User: Which part of CheX from Rhodobacterales does this nanobody cover? Here are the sequences.

Target, possibly one domain of the protein: MMTITYKLPGHLDSAVAAPLASELTDRCGQPICIDAGEVTFVGTLPLQILVAARKQWAEDEQSFQIAPLSQAFVASVEGLGVSLQDINATDTGLAAGEGRA

Starting nanobody: QVQLVESGGGSVQPGESLRLSCQASGRTISTFLLAWYRQAPGKQRELVARINPKDGTDYGDSAWGRFTISRDNTRNTVYLQMTSLNVEDTAVYYCNGRDLSGGIGGPSNTYWGRGTQVTVSS

Modelled complex:
């Protein structure tokens, strides 16, 4: 299978922004599903990196999805004024299918 | 300053194999997204295979199951191993590289080789 899964750390503050950017950069060019199910907090800079990654994957015509989501992930993202659709994040349970458009 | 030079193309019969090489100069390829594209006469250029810095790969539909992309950072070279070649694989094959060192959202430059001809005929 071509789609990889990348699990986000639980606490996404400014300290993890650079490592997050590096990990996503190194995985460009292939379909990705980002697991946000255990996220407890998302700060502004990590969120900006996710938004930029969504755009990069779209330019590469590659699937980019964030699923599953924790409630804290959803609250953080929406609290910062970003819609879940802007980063192709799906508020799904364990049964959600990745890679399905 | 970055240059990509393909080699290893040629004429083969259906069912045979070829390995293409793409030698990079000017920068190391360790942070590059590297790819092979091909273009047959009268057709649009299409992705054949792509490999990222974590060795994650993606293959175009035409290459599925028959071609393997790989790289050797110490030789600054990316390869395309092609097997079970058929006439529809006849094309110019191009090496492509995108420098990812600027990171997500940062500037990136894309480089193309001049291409190498692969001809499959009976």
């Amino acid at each position: 299978m071509m789609t990889i899964t990348y699990k986000l750390p639980g606490h996404l503050d400014s300290a993890v922004a650079a490592p997050l950017a590096s990990e996503l950069t190194d995985r460009c060019g292939q379909p990705i599903c980002i697991d946000a199910g255990e996220v407890t907090f998302v700060g502004t800079l990590p969120l900006q990196i996710l938004v930029a990654a969504r755009k990069q994957w779209a330019e590469d015509e590659q699937s980019f999805q964030i699923a599953p989501l924790s409630q804290a992930f959803v609250a953080s993202v929406e609290g910062l004024g970003v819609s879940l659709q802007d980063i192709n994040a799906t508020d799904t349970g364990l049964a959600a299918g990745e890679g399905r458009a | 300053q970055v240059q990509l030079v393909e080699s290893g193309g040629g004429s083969v019969q259906p069912g045979e194999s070829l390995r293409l090489s793409c030698q990079a100069s000017g920068r190391t390829i360790s942070t590059f997204l590297l790819a092979w594209y091909r273009q047959a006469p009268g057709k649009q250029r299409e992705l054949v295979a792509r490999i990222n810095p974590k060795d994650g790969t993606d293959y175009g539909d035409s290459a599925w199951g028959r071609f393997t992309i790989s790289r050797d950072n110490t030789r600054n070279t990316v390869y395309l191993q092609m097997t079970s070649l058929n006439v529809e694989d006849t094309a110019v094959y191009y090496c492509n590289g995108r420098d990812l060192s600027g990171g997500i959202g940062g500037p990136s430059n894309t480089y193309w080789g001049r291409g190498t001809q692969v001809t499959v005929s009976s």

Reply: It covers two helices and the loops that follow them. On the target, one stretch runs from Leu24 to Gln30 and the other from Ala52 to Gln62, mixing small hydrophobic residues with acidic ones. The binder's CDR2 lies mainly against the first loop, while CDR3 reaches the helices. Numbering is sequential along each chain, with no antibody scheme. All structures and binding outcomes here are computed, not measured.

User: Before I order I104L/G105F, does it hurt binding?

Reply: No, it is predicted to help, and becomes the incumbent, the best design so far. In CDR3, Gly105 only grazes target Ala52, whereas Phe105 rests on Ile49 and Ala52. Leu104 keeps target Ala53 and Gln56 but gives up isoleucine's other contacts, including a backbone hydrogen bond to Thr25. Covering hydrophobic helix surface with a ring plausibly pays, though the swaps aren't separated.

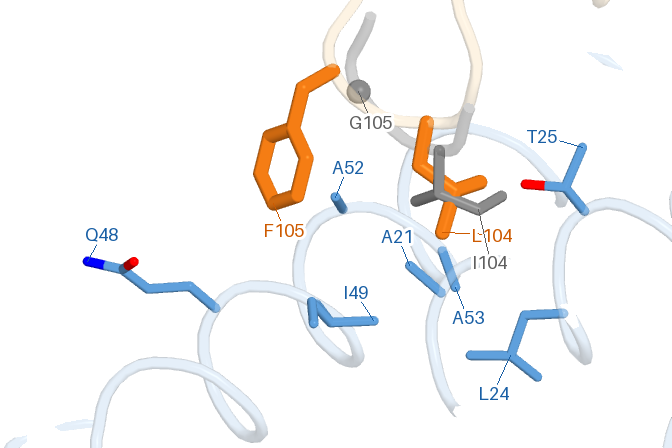
I104L/G105F near target Leu24, Ile49, Ala52 and Ala53, with old side chains gray, new ones orange and target residues blue. Throughout, dashed lines are the polar contacts of just the one model drawn; the description keeps to bonds found in a majority of the models.

User: Tell me if G56A/D58E/L100P compromises binding.

Reply: Yes, severely in the prediction, and no reliable complex emerges. The incumbent's Asp58 hydrogen-bonds to target Gln62, while its Gly56 and Leu100 only brush the surface. A longer acid or stiffer loops could be responsible.

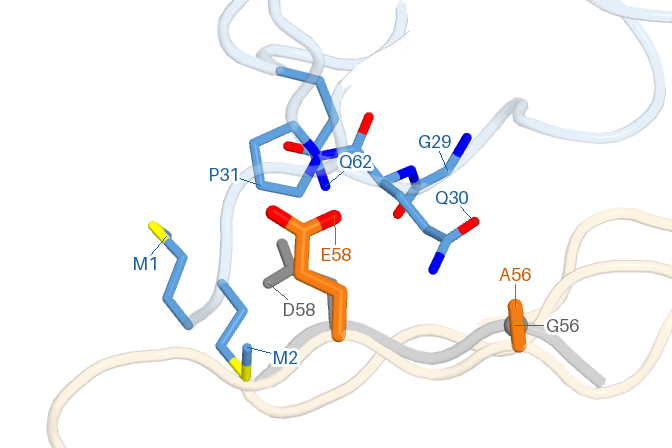
D58E/G56A laid onto the earlier design's pose, near target Gln30, Pro31 and Gln62.

User: How does L33Q/D58G compare with the incumbent?

Reply: It falls far short computationally, with no dependable binding arrangement. Binder Leu33, in CDR1, normally lies on target Gly29, and Asp58 meets target Pro31 and Gln62. Making one polar and stripping the other's side chain may weaken both footholds.

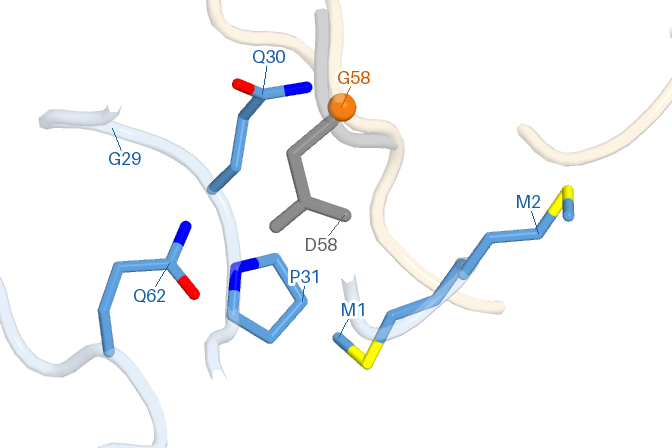
D58G laid onto the earlier design's pose, near target Pro31 and Gln62.

User: Would G56T/R98E/F105Y hurt binding?

Reply: Yes, predicted binding suffers badly, and the placement is uncertain. Binder Arg98 forms a salt bridge with target Asp60, so glutamate would put like charges together. That is a likely cause, but the other swaps may contribute.

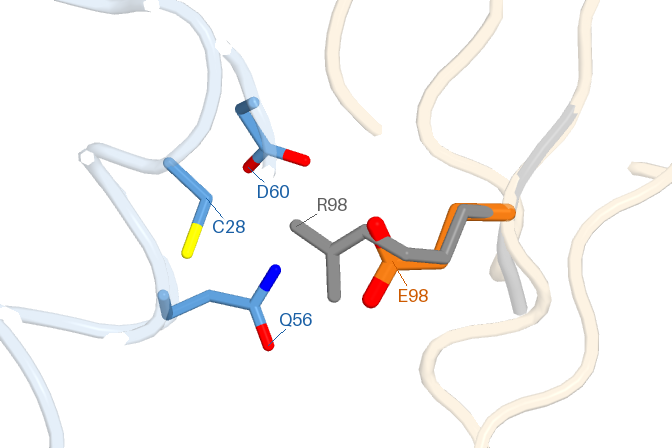
R98E laid onto the earlier design's pose, near target Gln56 and Asp60.

User: Does R50N compromise binding?

Reply: No, modelled binding is about the same, so the incumbent stays. In CDR2, Arg50 touches target Gly29 and Gln62 and hydrogen-bonds to the Asp60 backbone. Asn50 keeps only Gly29, suggesting that arginine's longer reach adds little.

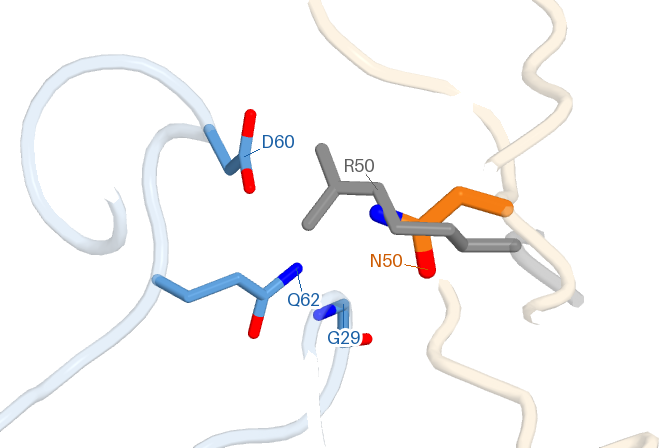
R50N near target Gly29, Asp60 and Gln62.

User: How does L100F/G103N compare?

Reply: Its predicted affinity is much lower. Binder Leu100 skims target Thr25 and Cys28, while Phe100 presses against Thr25 and Gln56. Asn103, like the glycine, hardly engages, and binder Asp58 loses target Pro31. Added bulk may shift the nanobody, but the contacts don't settle the cause.

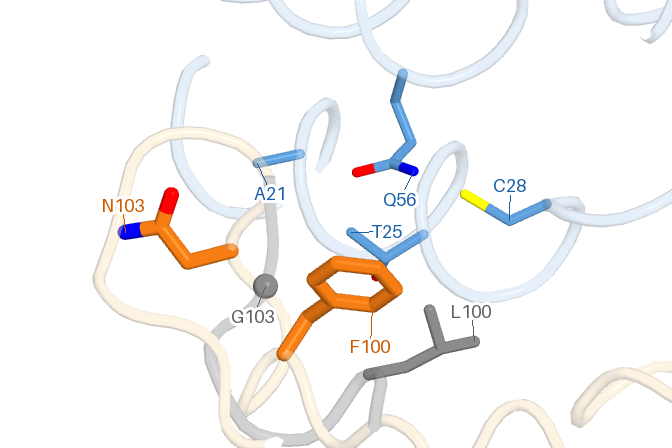
L100F/G103N near target Ala21, Thr25, Cys28 and Gln56.

User: Before I order F105Y alone, does it hurt?

Reply: Yes, predicted binding suffers. The binder's ring keeps target Ala52 but loses Ile49. Farther away, binder Arg50 loses its bond to target Asp60, and Asp58 leaves target Pro31. The added hydroxyl seems to suit this largely nonpolar patch less well than a plain ring.

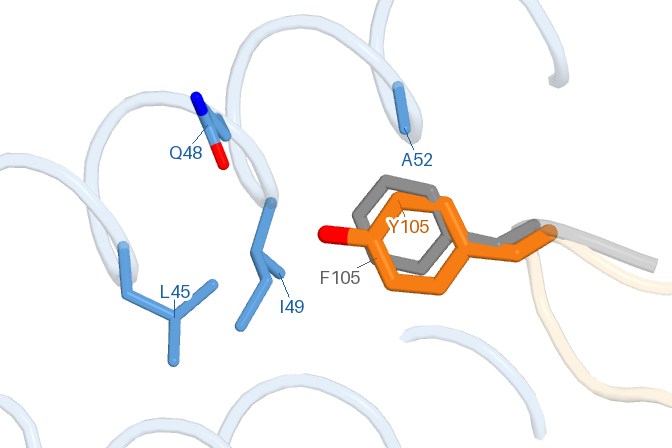
F105Y near target Gln48, Ile49 and Ala52.

User: Tell me if L100T compromises binding.

Reply: It doesn't; it greatly strengthens predicted binding and becomes the incumbent. Binder Thr100 touches target Thr25 and Cys28 as lightly as leucine does, so its own contacts don't explain the gain. However, binder Leu33 and Asn52 now settle against target Cys28. A smaller side chain may let these neighbors approach more closely.

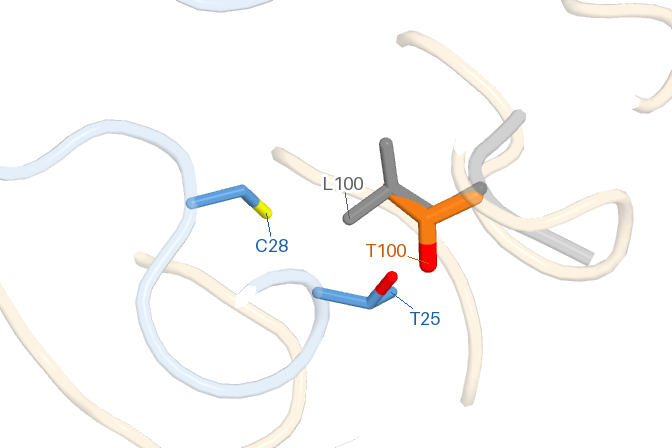
L100T near target Thr25 and Cys28.

User: How does R98H/T100M/F105H compare?

Reply: It is predicted to fall far short, without a trustworthy complex. Histidine is shorter than binder Arg98 and mostly neutral, a poor partner for target Asp60. Met100 restores bulk, and His105 is more polar than phenylalanine. Any of these could matter.

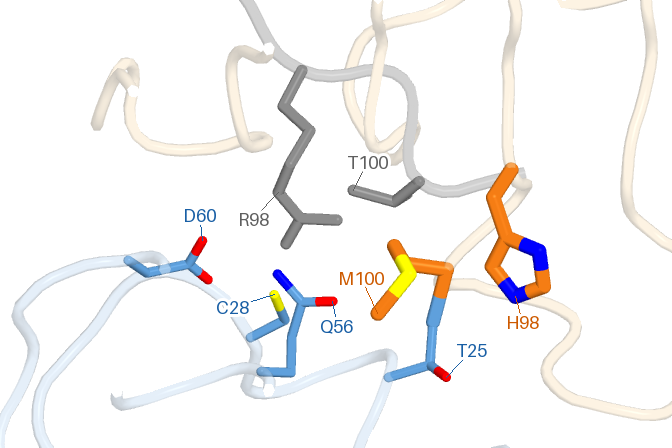
T100M/R98H near target Thr25, Cys28, Gln56 and Asp60.

User: Would L33H/R50A/P53W hurt?

Reply: Yes, heavily in the prediction, and no convincing fit appears. Binder Leu33, Arg50 and Pro53 all face the target's Cys28–Gly29 turn. A polar ring, a shortened side chain and a bulky indole together probably spoil the match in shape.

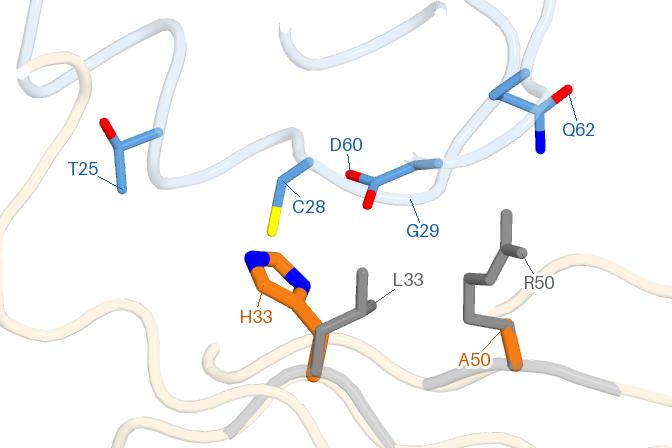
L33H/R50A laid onto the earlier design's pose, near target Cys28, Gly29 and Asp60.

User: Does F105Y/S108W compromise binding?

Reply: Yes, modelled binding is greatly compromised. Binder Tyr105 keeps the ring contacts and adds hydrogen bonds to the backbone of target Gln48 and Ile49. Trp108 lies on target Cys28 and Gln56, where serine only grazes Gln56, and binder Lys54 gains a salt bridge to target Asp26. But binder Asn52 loses hydrogen bonds to target Asp26 and Gln30, and Asp58 loses target Pro31. The new contacts may come at the expense of CDR2's fit.

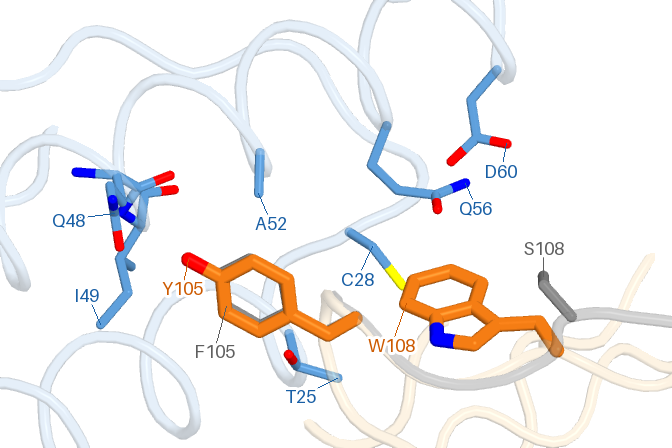
F105Y/S108W near target Cys28, Gln48, Ile49, Ala52 and Gln56.

User: How does R50Y/K54H compare?

Reply: Its computed affinity is far lower, with no well-defined complex. Tyrosine may crowd target Gly29, where binder Arg50 lies, and histidine largely removes Lys54's positive charge beside target Asp26.

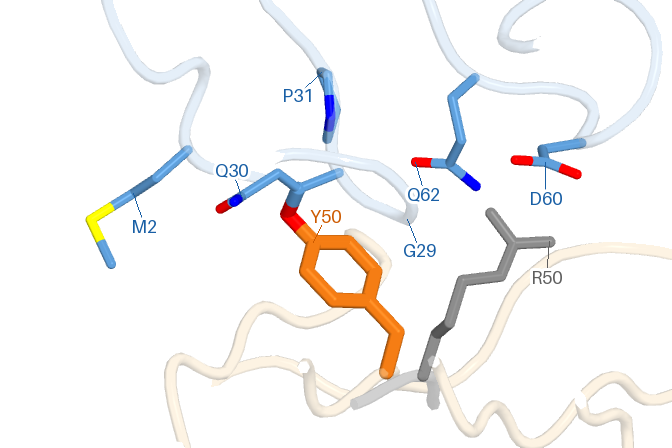
R50Y near target Gly29, Asp60 and Gln62.

User: Before I order L33F/Y59F, does it hurt?

Reply: Yes, predicted binding drops sharply, and the docking is unreliable. Binder Tyr59 scarcely reaches target Met1, whereas Leu33 sits against target Cys28 and Gly29. A rigid ring at 33 is therefore the likelier problem, though it isn't tested alone.

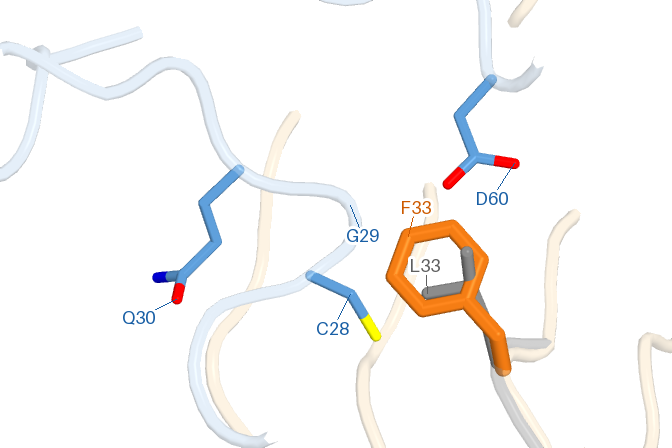
L33F laid onto the earlier design's pose, near target Cys28 and Gly29.

User: Tell me if Y59R/R98K/G103V compromises binding.

Reply: Yes, severely in the prediction, leaving no credible arrangement. Lysine keeps binder Arg98's charge but lacks its flat guanidinium group, so it may fit target Gln56 and Asp60 differently. Valine could also restrict CDR3, and Arg59 adds charge, so the cause is unresolved.

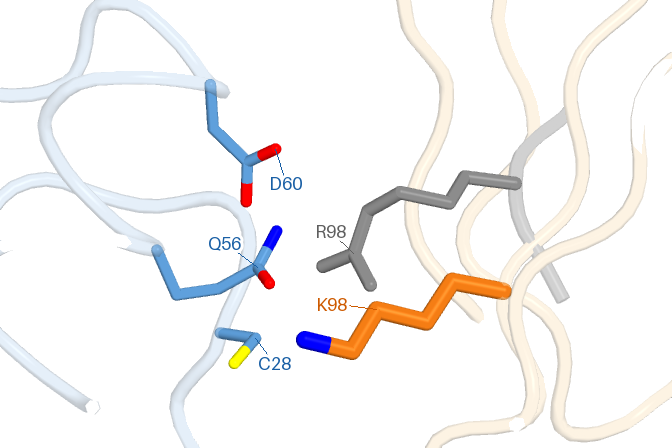
R98K near target Gln56 and Asp60.

User: How does R50N/D58Y/Y59V compare?

Reply: It outperforms the incumbent in predicted affinity and replaces it. Binder Tyr58 trades aspartate's hydrogen bond to target Gln62 for broad contact with Met1, Pro31 and Gln62. Asn50 bonds to the backbone of target Gly29 instead of Asp60, and Val59 stays peripheral. Binder Leu33 gains target Asp60, while Asn52 loses its bond to target Gln30. Since R50N alone is neutral in an earlier design, the ring at 58 is a plausible contributor, though unproven.

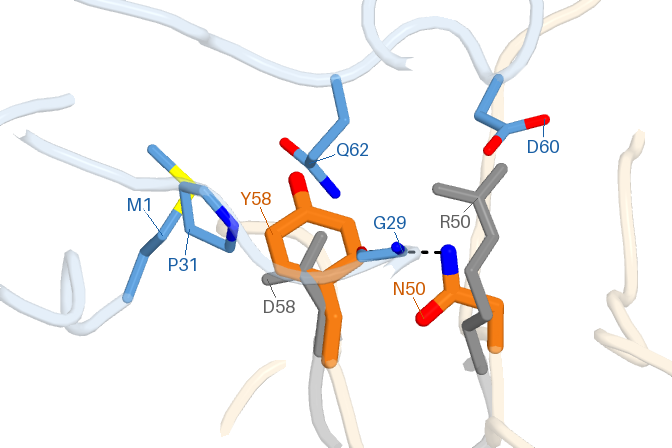
D58Y/R50N near target Met1, Gly29, Pro31 and Gln62.

User: Would N50R/F105G hurt?

Reply: Yes, predicted binding suffers. Binder Arg50 switches its hydrogen bond back to target Asp60, and Asn52 regains target Gln30. Gly105 makes a backbone hydrogen bond to target Gln56 but leaves Gln48, Ile49 and Ala52 without the ring. Losing that cover probably matters most, given the earlier tolerance at position 50.

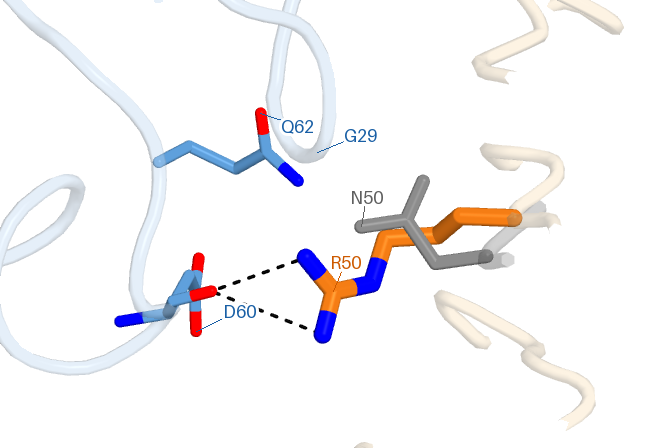
N50R near target Gly29, Asp60 and Gln62.

User: Does N50R/Y58D/L104I compromise binding?

Reply: Yes, modelled binding weakens. Binder Arg50 and Asp58 recover their old hydrogen bonds, but position 58 loses target Met1, and Leu33 loses target Asp60. Leu104 spans target Ala21, Leu24, Ala53 and Gln56, whereas Ile104 reaches only Ala52 and Ala53. The restored polar contacts apparently don't repay the lost packing.

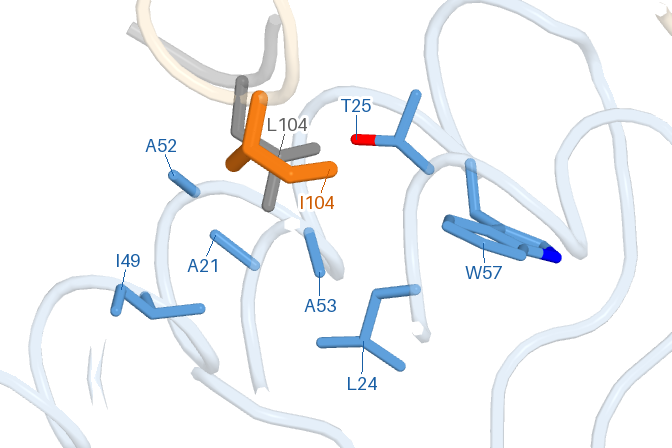
L104I near target Ala21, Leu24, Ala52 and Ala53.

User: How does N52I/R98M/S108T compare?

Reply: It falls far short in the prediction, with no secure placement. Isoleucine cannot reproduce binder Asn52's side-chain hydrogen bonds to the backbone of target Asp26 and Cys28. Methionine removes the salt bridge to target Asp60. Both losses look more serious than the modest swap at 108.

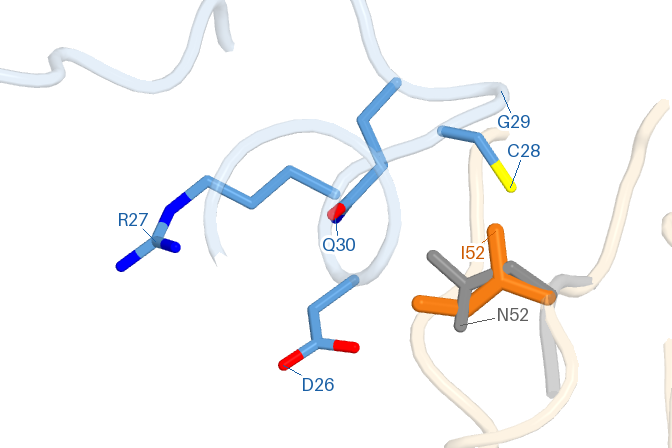
N52I laid onto the earlier design's pose, near target Asp26, Arg27 and Cys28.

User: Before I order N50L/N52K/S108Y, does it hurt?

Reply: Yes, predicted binding suffers greatly, and the complex is uncertain. The binder's Asn50 and Asn52 both bond to the target loop's backbone. Leucine has no polar group for that, lysine is probably too long, and Tyr108 adds bulk near target Gln56.

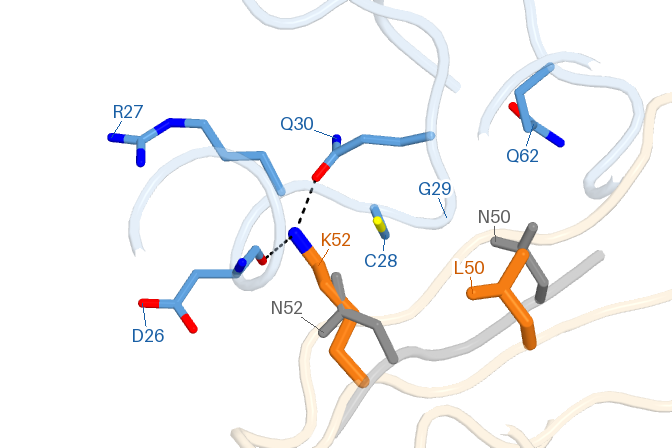
N52K/N50L near target Asp26, Cys28 and Gly29.

User: Which design is best overall, and what does this target want?

Reply: The best carries R50N/D58Y/Y59V/L100T/I104L/G105F. It is predicted to bind far better than the start, with a confidently modelled interface.

Its sequence: QVQLVESGGGSVQPGESLRLSCQASGRTISTFLLAWYRQAPGKQRELVANINPKDGTYVGDSAWGRFTISRDNTRNTVYLQMTSLNVEDTAVYYCNGRDTSGGLFGPSNTYWGRGTQVTVSS

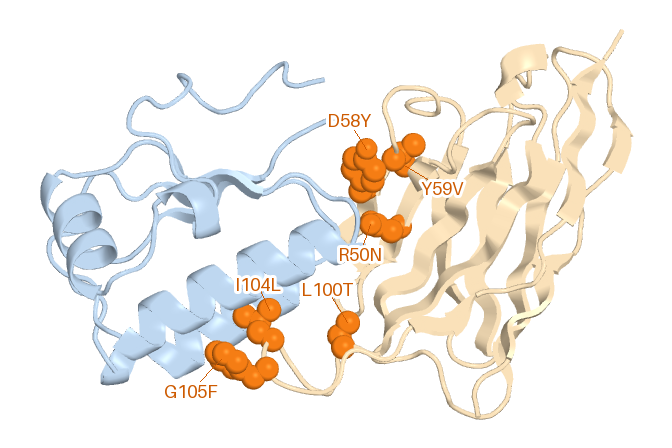
The whole final complex, with the target pale blue, the binder pale orange and side chains that differ from the start as orange spheres.

The predictions favor hydrophobic cover on the target's helices, with binder Leu104 over Ala21, Leu24 and Ala53, and binder Phe105 over Ile49 and Ala52. At binder position 100, they favor small threonine over leucine, the clearest gain from a single swap.

Along the target's Asp26–Gly29 stretch, they favor binder Leu33 for close packing and Asn52 for backbone hydrogen bonds, with either asparagine or arginine tolerated at 50. Binder Tyr58 covers target Met1, Pro31 and Gln62, and Arg98 pairs with target Asp60. The case for 33, 52, 58 and 98 rests on contacts and combined swaps, so it is less certain.

The predictions argue against tyrosine at binder position 105 and, more tentatively, against bulk at 100 or 108, rings at 33, and replacing Asn52 or Arg98. Extra contacts appear to help only when the rest of the nanobody stays well seated.